# Shaping a nanobody against GlpE

The target was the bacterial thiosulfate sulfurtransferase GlpE: MDQYSCISTAQALELLKKDATVADIRDQQSFVAGHMPHAVNVNNDNLHQFMQDADMDKPLLVCCYHGISSQSAAQFLVQQGFDEVYSVNGGFEAWRVDFPDQCEK

The starting binder was this nanobody, numbered sequentially rather than by an antibody scheme: EVQLVESGGGLVQPGRSLTLSCAASGFIVVIYPTGWYRQAPGKQRELVAAISIFGTTYADSVKGRFTISRDNAKNSIYLQMNSLRPEDTALYYCARLRSDDYYTPPVWGQGTQVTVSS

Predicted complex (target, then binder):
Amino acid sequence: MDQYSCISTAQALELLKKDATVADIRDQQSFVAGHMPHAVNVNNDNLHQFMQDADMDKPLLVCCYHGISSQSAAQFLVQQGFDEVYSVNGGFEAWRVDFPDQCEK
Amino acid sequence: EVQLVESGGGLVQPGRSLTLSCAASGFIVVIYPTGWYRQAPGKQRELVAAISIFGTTYADSVKGRFTISRDNAKNSIYLQMNSLRPEDTALYYCARLRSDDYYTPPVWGQGTQVTVSS
Repeated sequence: MDQYSCISTAQALELLKKDATVADIRDQQSFVAGHMPHAVNVNNDNLHQFMQDADMDKPLLVCCYHGISSQSAAQFLVQQGFDEVYSVNGGFEAWRVDFPDQCEK
Repeated sequence: EVQLVESGGGLVQPGRSLTLSCAASGFIVVIYPTGWYRQAPGKQRELVAAISIFGTTYADSVKGRFTISRDNAKNSIYLQMNSLRPEDTALYYCARLRSDDYYTPPVWGQGTQVTVSS
């Protein structure tokens, strides 16, 4: 497919129940301090390996700080062949407010 | 650490070409808007060209002469400068532009000098 979708944190939670993968593109310190369940911290060092290892047919959620950079990342990942890619509106800042008990360390 | 290292500047004659390179580390260039700025003596820093996954932007003064590009495998951006003019003389900076984290300022390289003179 040639486009990503923006979704709410509530919609992201439902996709996690359906075995979605989460790519968190924040810095390592922010990731360690808290992240969405099942998230992989994706950075320049592991981006290539992440794309090689990922199941491109599973839903992929992209998480950043506030939901802006994740749109650029989602578009890039669609262009790399991922079929179902979502940018999480409001990023992790919205997630931790909406679902404070659904944060991992 | 986020770092940007420019190279490729120098002294060139008017009408000639030069390619600037910027090697980035600590962030993914394809995901974050990045670009080239320049600062001539006594003037404010100005945008020359920017690139993101959504496209490119150029200052009017360089359109048709300069081309920004990105190499995702090398995590680098480039500025091809053709038909150089004396007014292009400046210190050229590579930058990671503002992300969705508005509390983090843009990150700048140290700059590479371009001098266009006979």

Every structure and binding effect described here was computed, and none was measured.

## CDR1 and its companion loops

The first mutant changed binder Ile28 to Leu, Val30 to Leu and Tyr32 to His. When it was modeled, the complex was destabilized relative to the start. Ile28 had rested against target Asn43, Asn44 and Leu47, Val30 against target Phe76, and Tyr32 had hydrogen-bonded to the backbone of target Ile25. The mutant could not be placed reliably, so its contacts were unknown.

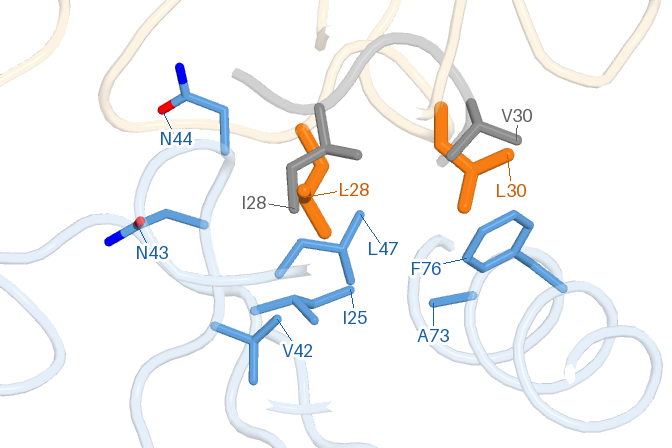
Ile28 to Leu and Val30 to Leu near target Asn44, Leu47 and Phe76, with old side chains gray, new ones orange and target residues blue. These views use one predicted model apiece and draw its polar contacts as dashes; a bond that most other predictions lack is treated as absent in the text.

As for Phe27 to Tyr, Ile28 to Val and Tyr102 to Ile, predicted binding suffered. The original aromatics had only grazed target Asn44 and Ile68, respectively. Shortening Ile28 may have cost packing, but no dependable structure confirmed this.

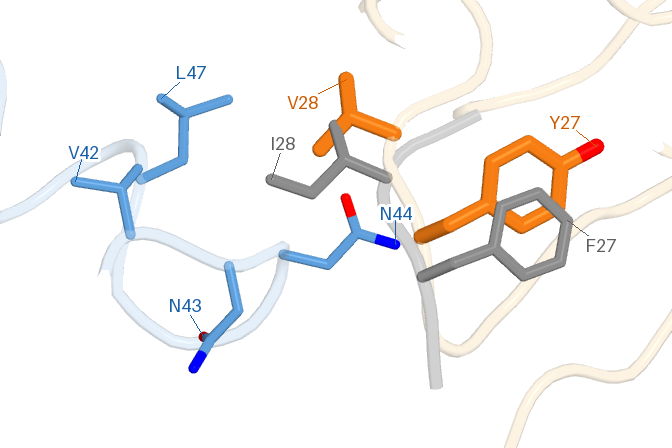
Ile28 to Val and Phe27 to Tyr beside target Val42, Asn43, Asn44 and Leu47.

The complex bearing Tyr32 to Phe, Asp101 to Thr and Tyr102 to Ile was predicted to be looser than the starting one. The swaps removed the Tyr32 hydroxyl and an aspartate that had leaned on target Tyr65. The new geometry was uncertain, and no single swap could be blamed.

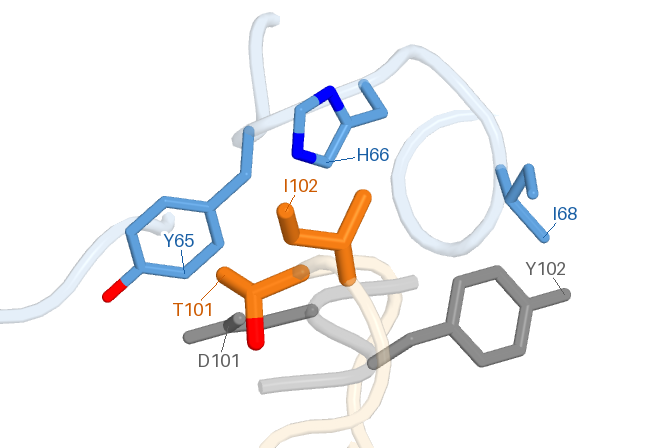
Asp101 to Thr and Tyr102 to Ile beside target Tyr65, His66 and Ile68.

Owing to Asp100 to Glu and Tyr102 to Ser, the modeled complex weakened. Asp100 had hydrogen-bonded to the target backbone from His66 through Ser69, and to the Ser69 side chain. Glutamate keeps the charge but may have been too long for this loop, although the mutant's position was unresolved.

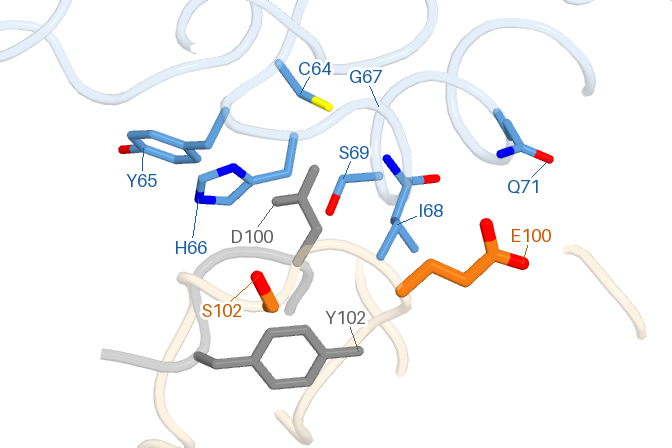
Asp100 to Glu and Tyr102 to Ser, overlaid on the earlier pose beside target Cys64 through Ser69.

## The aromatic positions of CDR1 and CDR2

Incorporating Tyr32 to His and Phe54 to Asp reduced predicted affinity, leaving the start as the best design so far. Phe54 had lain against target Ser72 and Gln75, and Tyr32 had reached target Ile25. Both sites became more polar, but without a trustworthy structure the cause stayed open.

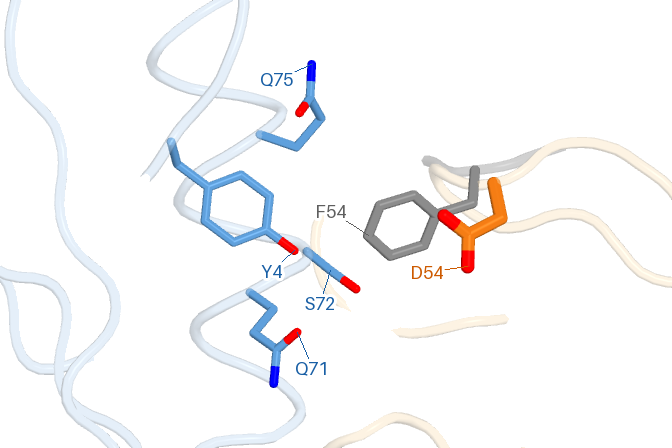
Phe54 to Asp, overlaid on the earlier pose near target Gln71, Ser72 and Gln75.

Tyr32 to Phe, Ile53 to Phe and Arg98 to Lys improved predicted affinity, and this mutant became the best design so far. Phe32 traded the hydrogen bond for packing against target Ile25 and Ser69. Phe53 kept its predecessor's contacts with target Ser72 and Phe76 and added Gln75, as a broad ring might along a helix. Position 98 made no lasting contact either way.

Elsewhere, the binder's Gly26 backbone gained a hydrogen bond to target Asn44, and binder Arg96 formed a salt bridge with target Asp27. The credit belonged to the swaps jointly.

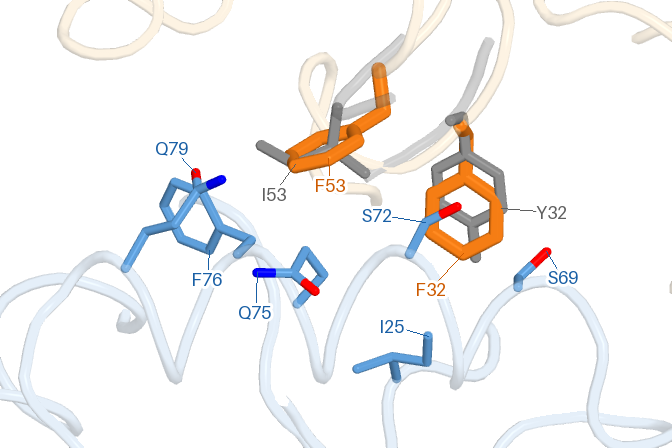
Ile53 to Phe and Tyr32 to Phe with target Ile25, Ser69, Ser72, Gln75 and Phe76.

## The loop around target His66 and the flanking contacts

When Asp101 to Ser was modeled, the complex was greatly destabilized. In the best design so far, Asp101 hydrogen-bonded to the backbone of target His66, Gly67 and Ile68 and to the Ser69 side chain. A run of backbone amides can cradle a carboxylate, and short, neutral serine probably could not substitute. No credible binding mode emerged.

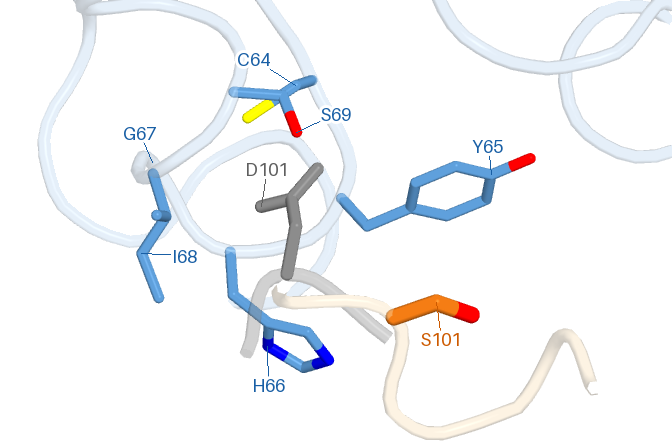
Asp101 to Ser, overlaid on the earlier pose at target Cys64 through Ser69.

With Phe27 to Met and Phe32 to Leu, predicted binding suffered badly. Phe27 had merely brushed target Asn44, whereas Phe32 had pressed against target Ile25 and Ser69. Losing the latter ring seemed the likelier cause, though the new contacts could not be established.

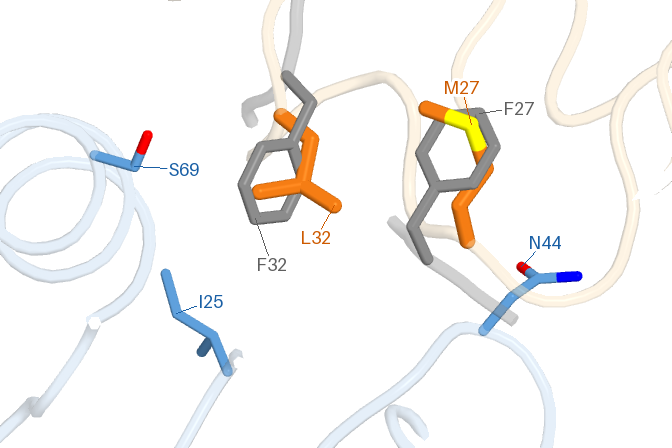
Phe32 to Leu and Phe27 to Met near target Ile25, Asn44 and Ser69.

The complex bearing Gly26 to Arg, Phe54 to Tyr and Arg96 to Asn was expected to be far looser than with the best design so far. Its arrangement was uncertain. Neutral asparagine could not keep the salt bridge to target Asp27, and replacing flexible glycine may have disturbed the backbone bond to target Asn44. Phe54 had by then only skimmed target Ser72.

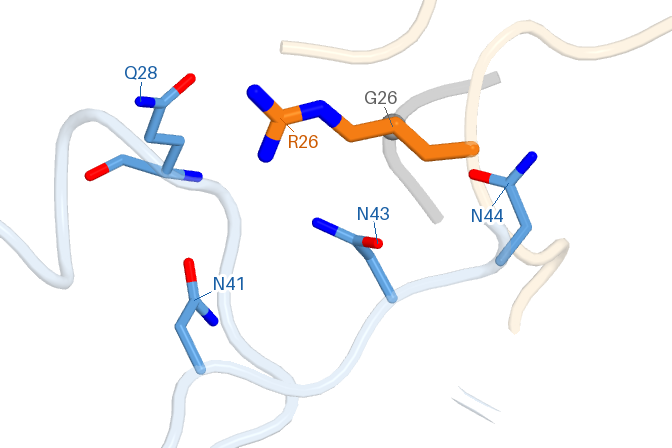
Gly26 to Arg, overlaid on the earlier pose near target Gln28, Asn41, Asn43 and Asn44.

After Tyr102 to Asp and Tyr103 to Pro, the modeled complex stayed about as stable, and the swaps were not kept. Asp102 settled against target Tyr65, which Tyr102 had only grazed, and Pro103 added Tyr65 to the existing contact with target His66. Loss of the binder's Arg96 salt bridge may have offset this packing.

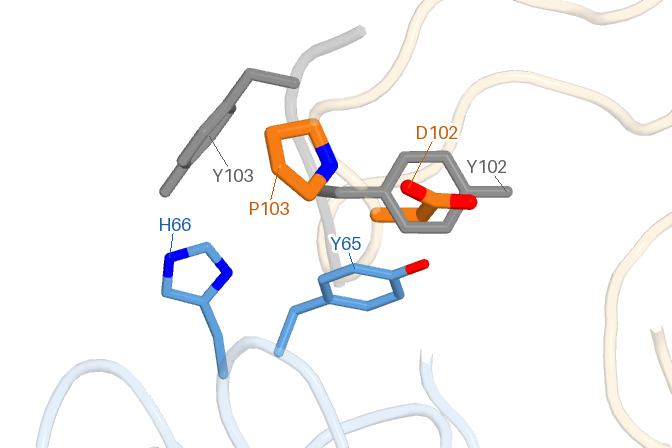
Tyr103 to Pro and Tyr102 to Asp beside target Tyr65 and His66.

## CDR3 and the target helix

Incorporating Phe53 to Leu, Lys98 to Arg and Tyr102 to Asp lowered computed affinity. Leu53 still met target Ser72 and Gln75 but lost Phe76, and the binder's Arg96 salt bridge disappeared. Positions 98 and 102 made little or no contact before or after, so the lost ring contact plausibly contributed.

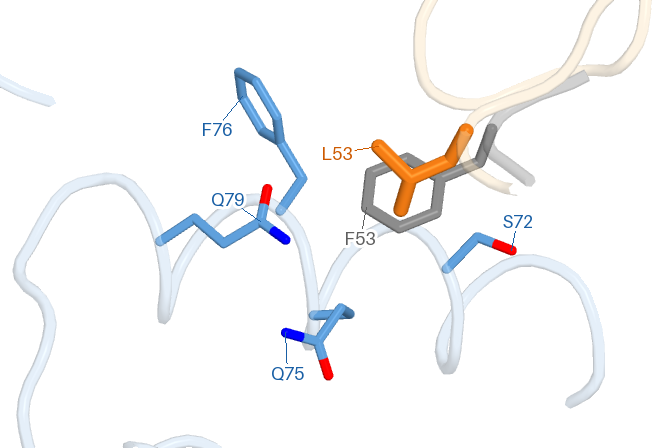
Phe53 to Leu beside target Ser72, Gln75, Phe76 and Gln79.

Leu97 to Ile and Ser99 to Thr improved predicted affinity, and both were carried forward. Position 97 had no stable contact, while Thr99 lightly touched target Tyr65 as well as Ser69. Binder Asp100 gained packing against target Cys64 and Ser69 and a hydrogen bond to the Gly67 backbone. Beta-branched residues restrict the backbone, so the pair may have acted by shaping CDR3.

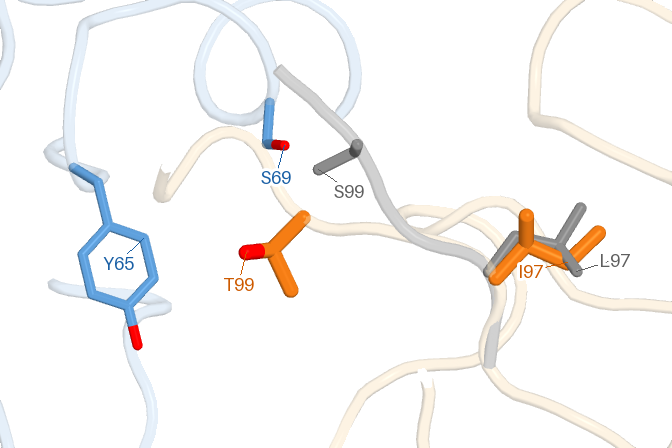
Ser99 to Thr and Leu97 to Ile near target Tyr65 and Ser69, with the old binder overlaid on the new pose.

When Ile31 to Val, Tyr103 to Pro and Thr104 to Gly were modeled, the complex was stabilized, giving a new best design so far. Val31 retained target Ala73 and added Ser69, while positions 103 and 104 held no steady contact in this comparison. Binder Asp100 gave up target Cys64 and Tyr65, and Asp101 gained Cys64 and bonds to the target's His66 and Gly67 backbone. Proline and glycine may have helped reposition CDR3.

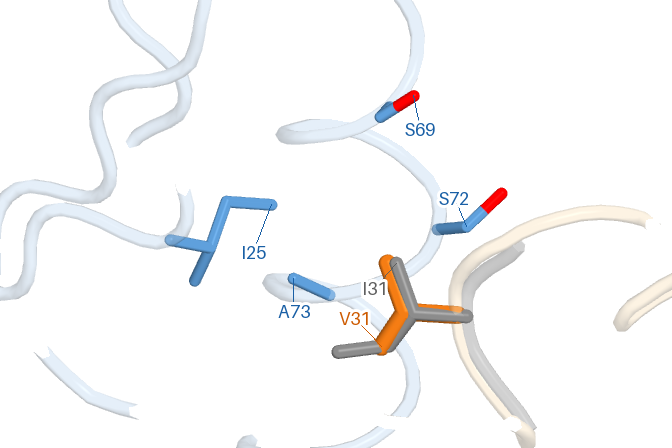
Ile31 to Val among target Ile25, Ser69, Ser72 and Ala73.

## The tip of CDR3

In the case of Gly26 to Phe, Phe54 to Ile and Asp101 to Ser, predicted binding suffered heavily. The mutant found no convincing placement. Losing the carboxylate at the target's His66 loop could have sufficed, as it had before, so little could be learned about the other swaps.

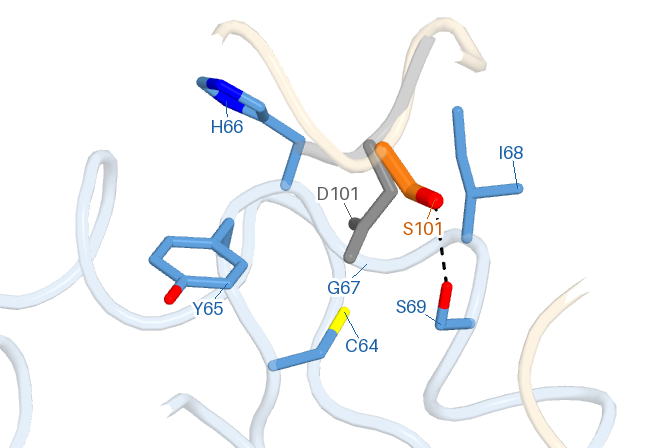
Asp101 to Ser at target Cys64 through Ser69.

The complex bearing only Asp101 to Leu was predicted to be much looser than with the best design so far. Leucine resembles aspartate in shape, but its side chain cannot accept hydrogen bonds. Although no reliable structure resulted, this suggested that the target loop needed polar chemistry more than bulk.

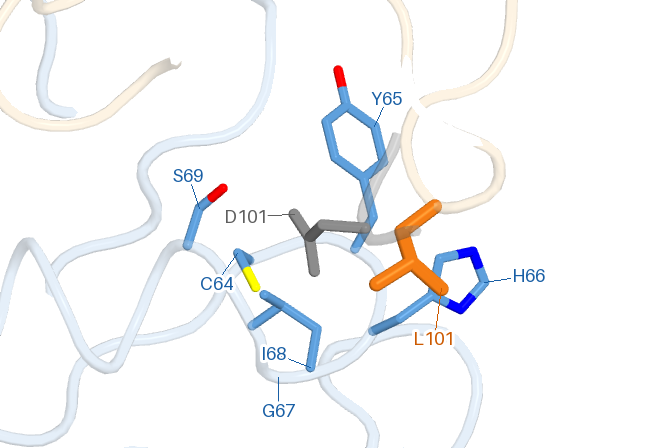
Asp101 to Leu at target Cys64 through Ser69.

## CDR2 and CDR1 along the helix

Owing to Phe53 to Ser and Tyr102 to Trp, the modeled complex weakened sharply. Ser53 hydrogen-bonded to target Ser72 but gave up the packing across Ser72, Gln75 and Phe76, and binder Phe32 lost target Ile25. Trp102 lay against target Tyr65 as tyrosine had. The new hydrogen bond apparently could not repay the lost packing.

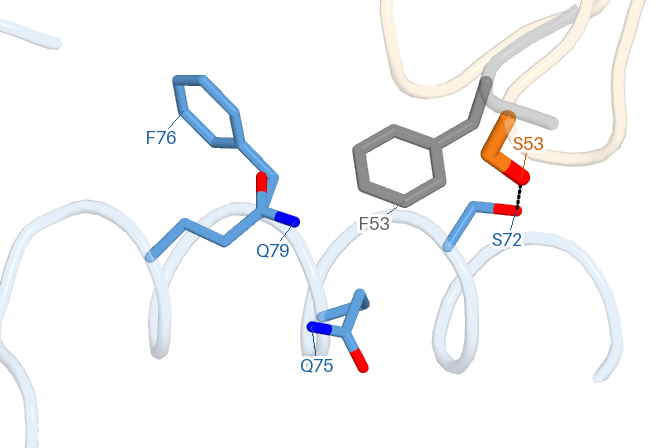
Phe53 to Ser beside target Ser72, Gln75, Phe76 and Gln79.

Incorporating Phe54 to Asp alone boosted predicted affinity, and the swap was kept. Phe54 had scarcely reached target Ser72, and Asp54 made no persistent contact, so contacts did not explain the gain. The same swap had fared worse alongside Tyr32 to His, on a design where Phe54 still packed against the helix.

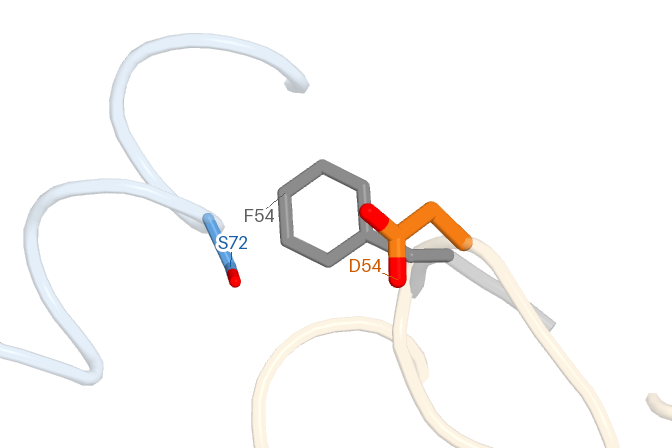
Phe54 to Asp near target Ser72.

Phe27 to Val, Phe53 to Ser and Arg96 to Gly greatly weakened predicted affinity. Phe27 had been only marginally in touch with target Asn43 and Asn44. The mutant's contacts were indeterminate, but removing both the ring on the helix and the charge facing target Asp27 probably mattered more.

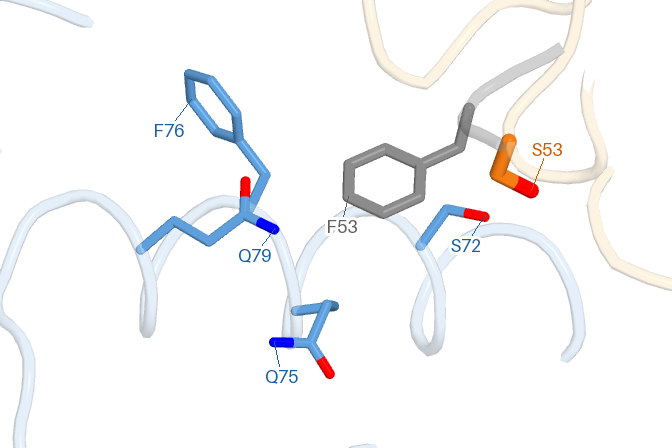
Phe53 to Ser, overlaid on the earlier pose beside target Ser72, Gln75 and Phe76.

When Val30 to Trp, Val31 to Tyr and Pro103 to Ile were modeled, the complex was strongly destabilized. Val30 had fitted against target Phe76, Val31 against target Ser69 and Ala73, and Pro103 by then against target Tyr65. The large rings may have crowded the helix, though no firm structure showed this.

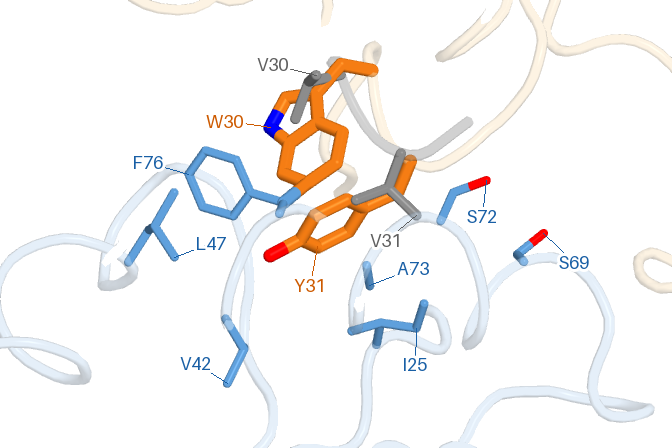
Val31 to Tyr and Val30 to Trp near target Leu47, Ser69, Ala73 and Phe76.

## The whole interface

The best design overall was the mutant made by the lone Phe54 to Asp swap, and it was predicted to bind far better than the start. It also carried Val31, Phe32, Phe53, Ile97, Lys98, Thr99, Pro103 and Gly104.

Its sequence was: EVQLVESGGGLVQPGRSLTLSCAASGFIVVVFPTGWYRQAPGKQRELVAAISFDGTTYADSVKGRFTISRDNAKNSIYLQMNSLRPEDTALYYCARIKTDDYPGPPVWGQGTQVTVSS

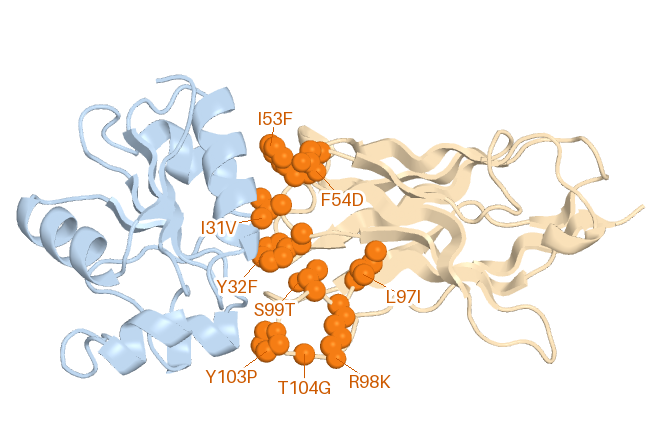
The final complex, with the target pale blue, the binder pale orange and side chains that differ from the start as orange spheres.

The predictions most clearly favored an aspartate at binder position 101, hydrogen-bonded into the target's His66 to Ser69 segment. They also favored phenylalanine at 53 across target Ser72, Gln75 and Phe76, and at 32 against target Ile25 and Ser69. Compact aliphatic residues completed that face, with binder Ile28 on target Val42, Asn43 and Leu47, and valines at 30 and 31 on the helix. Binder Arg96 paired with target Asp27, and the Gly26 backbone with target Asn44. Position 54 favored aspartate once its ring had little to touch. Only positions 54 and 101 were changed in isolation, so the other preferences were less certain.

The predictions argued against serine or leucine at 101 and, more tentatively, against glutamate at 100, smaller side chains at 32 or 53, bulky rings at 30 and 31, and replacing Gly26 or Arg96.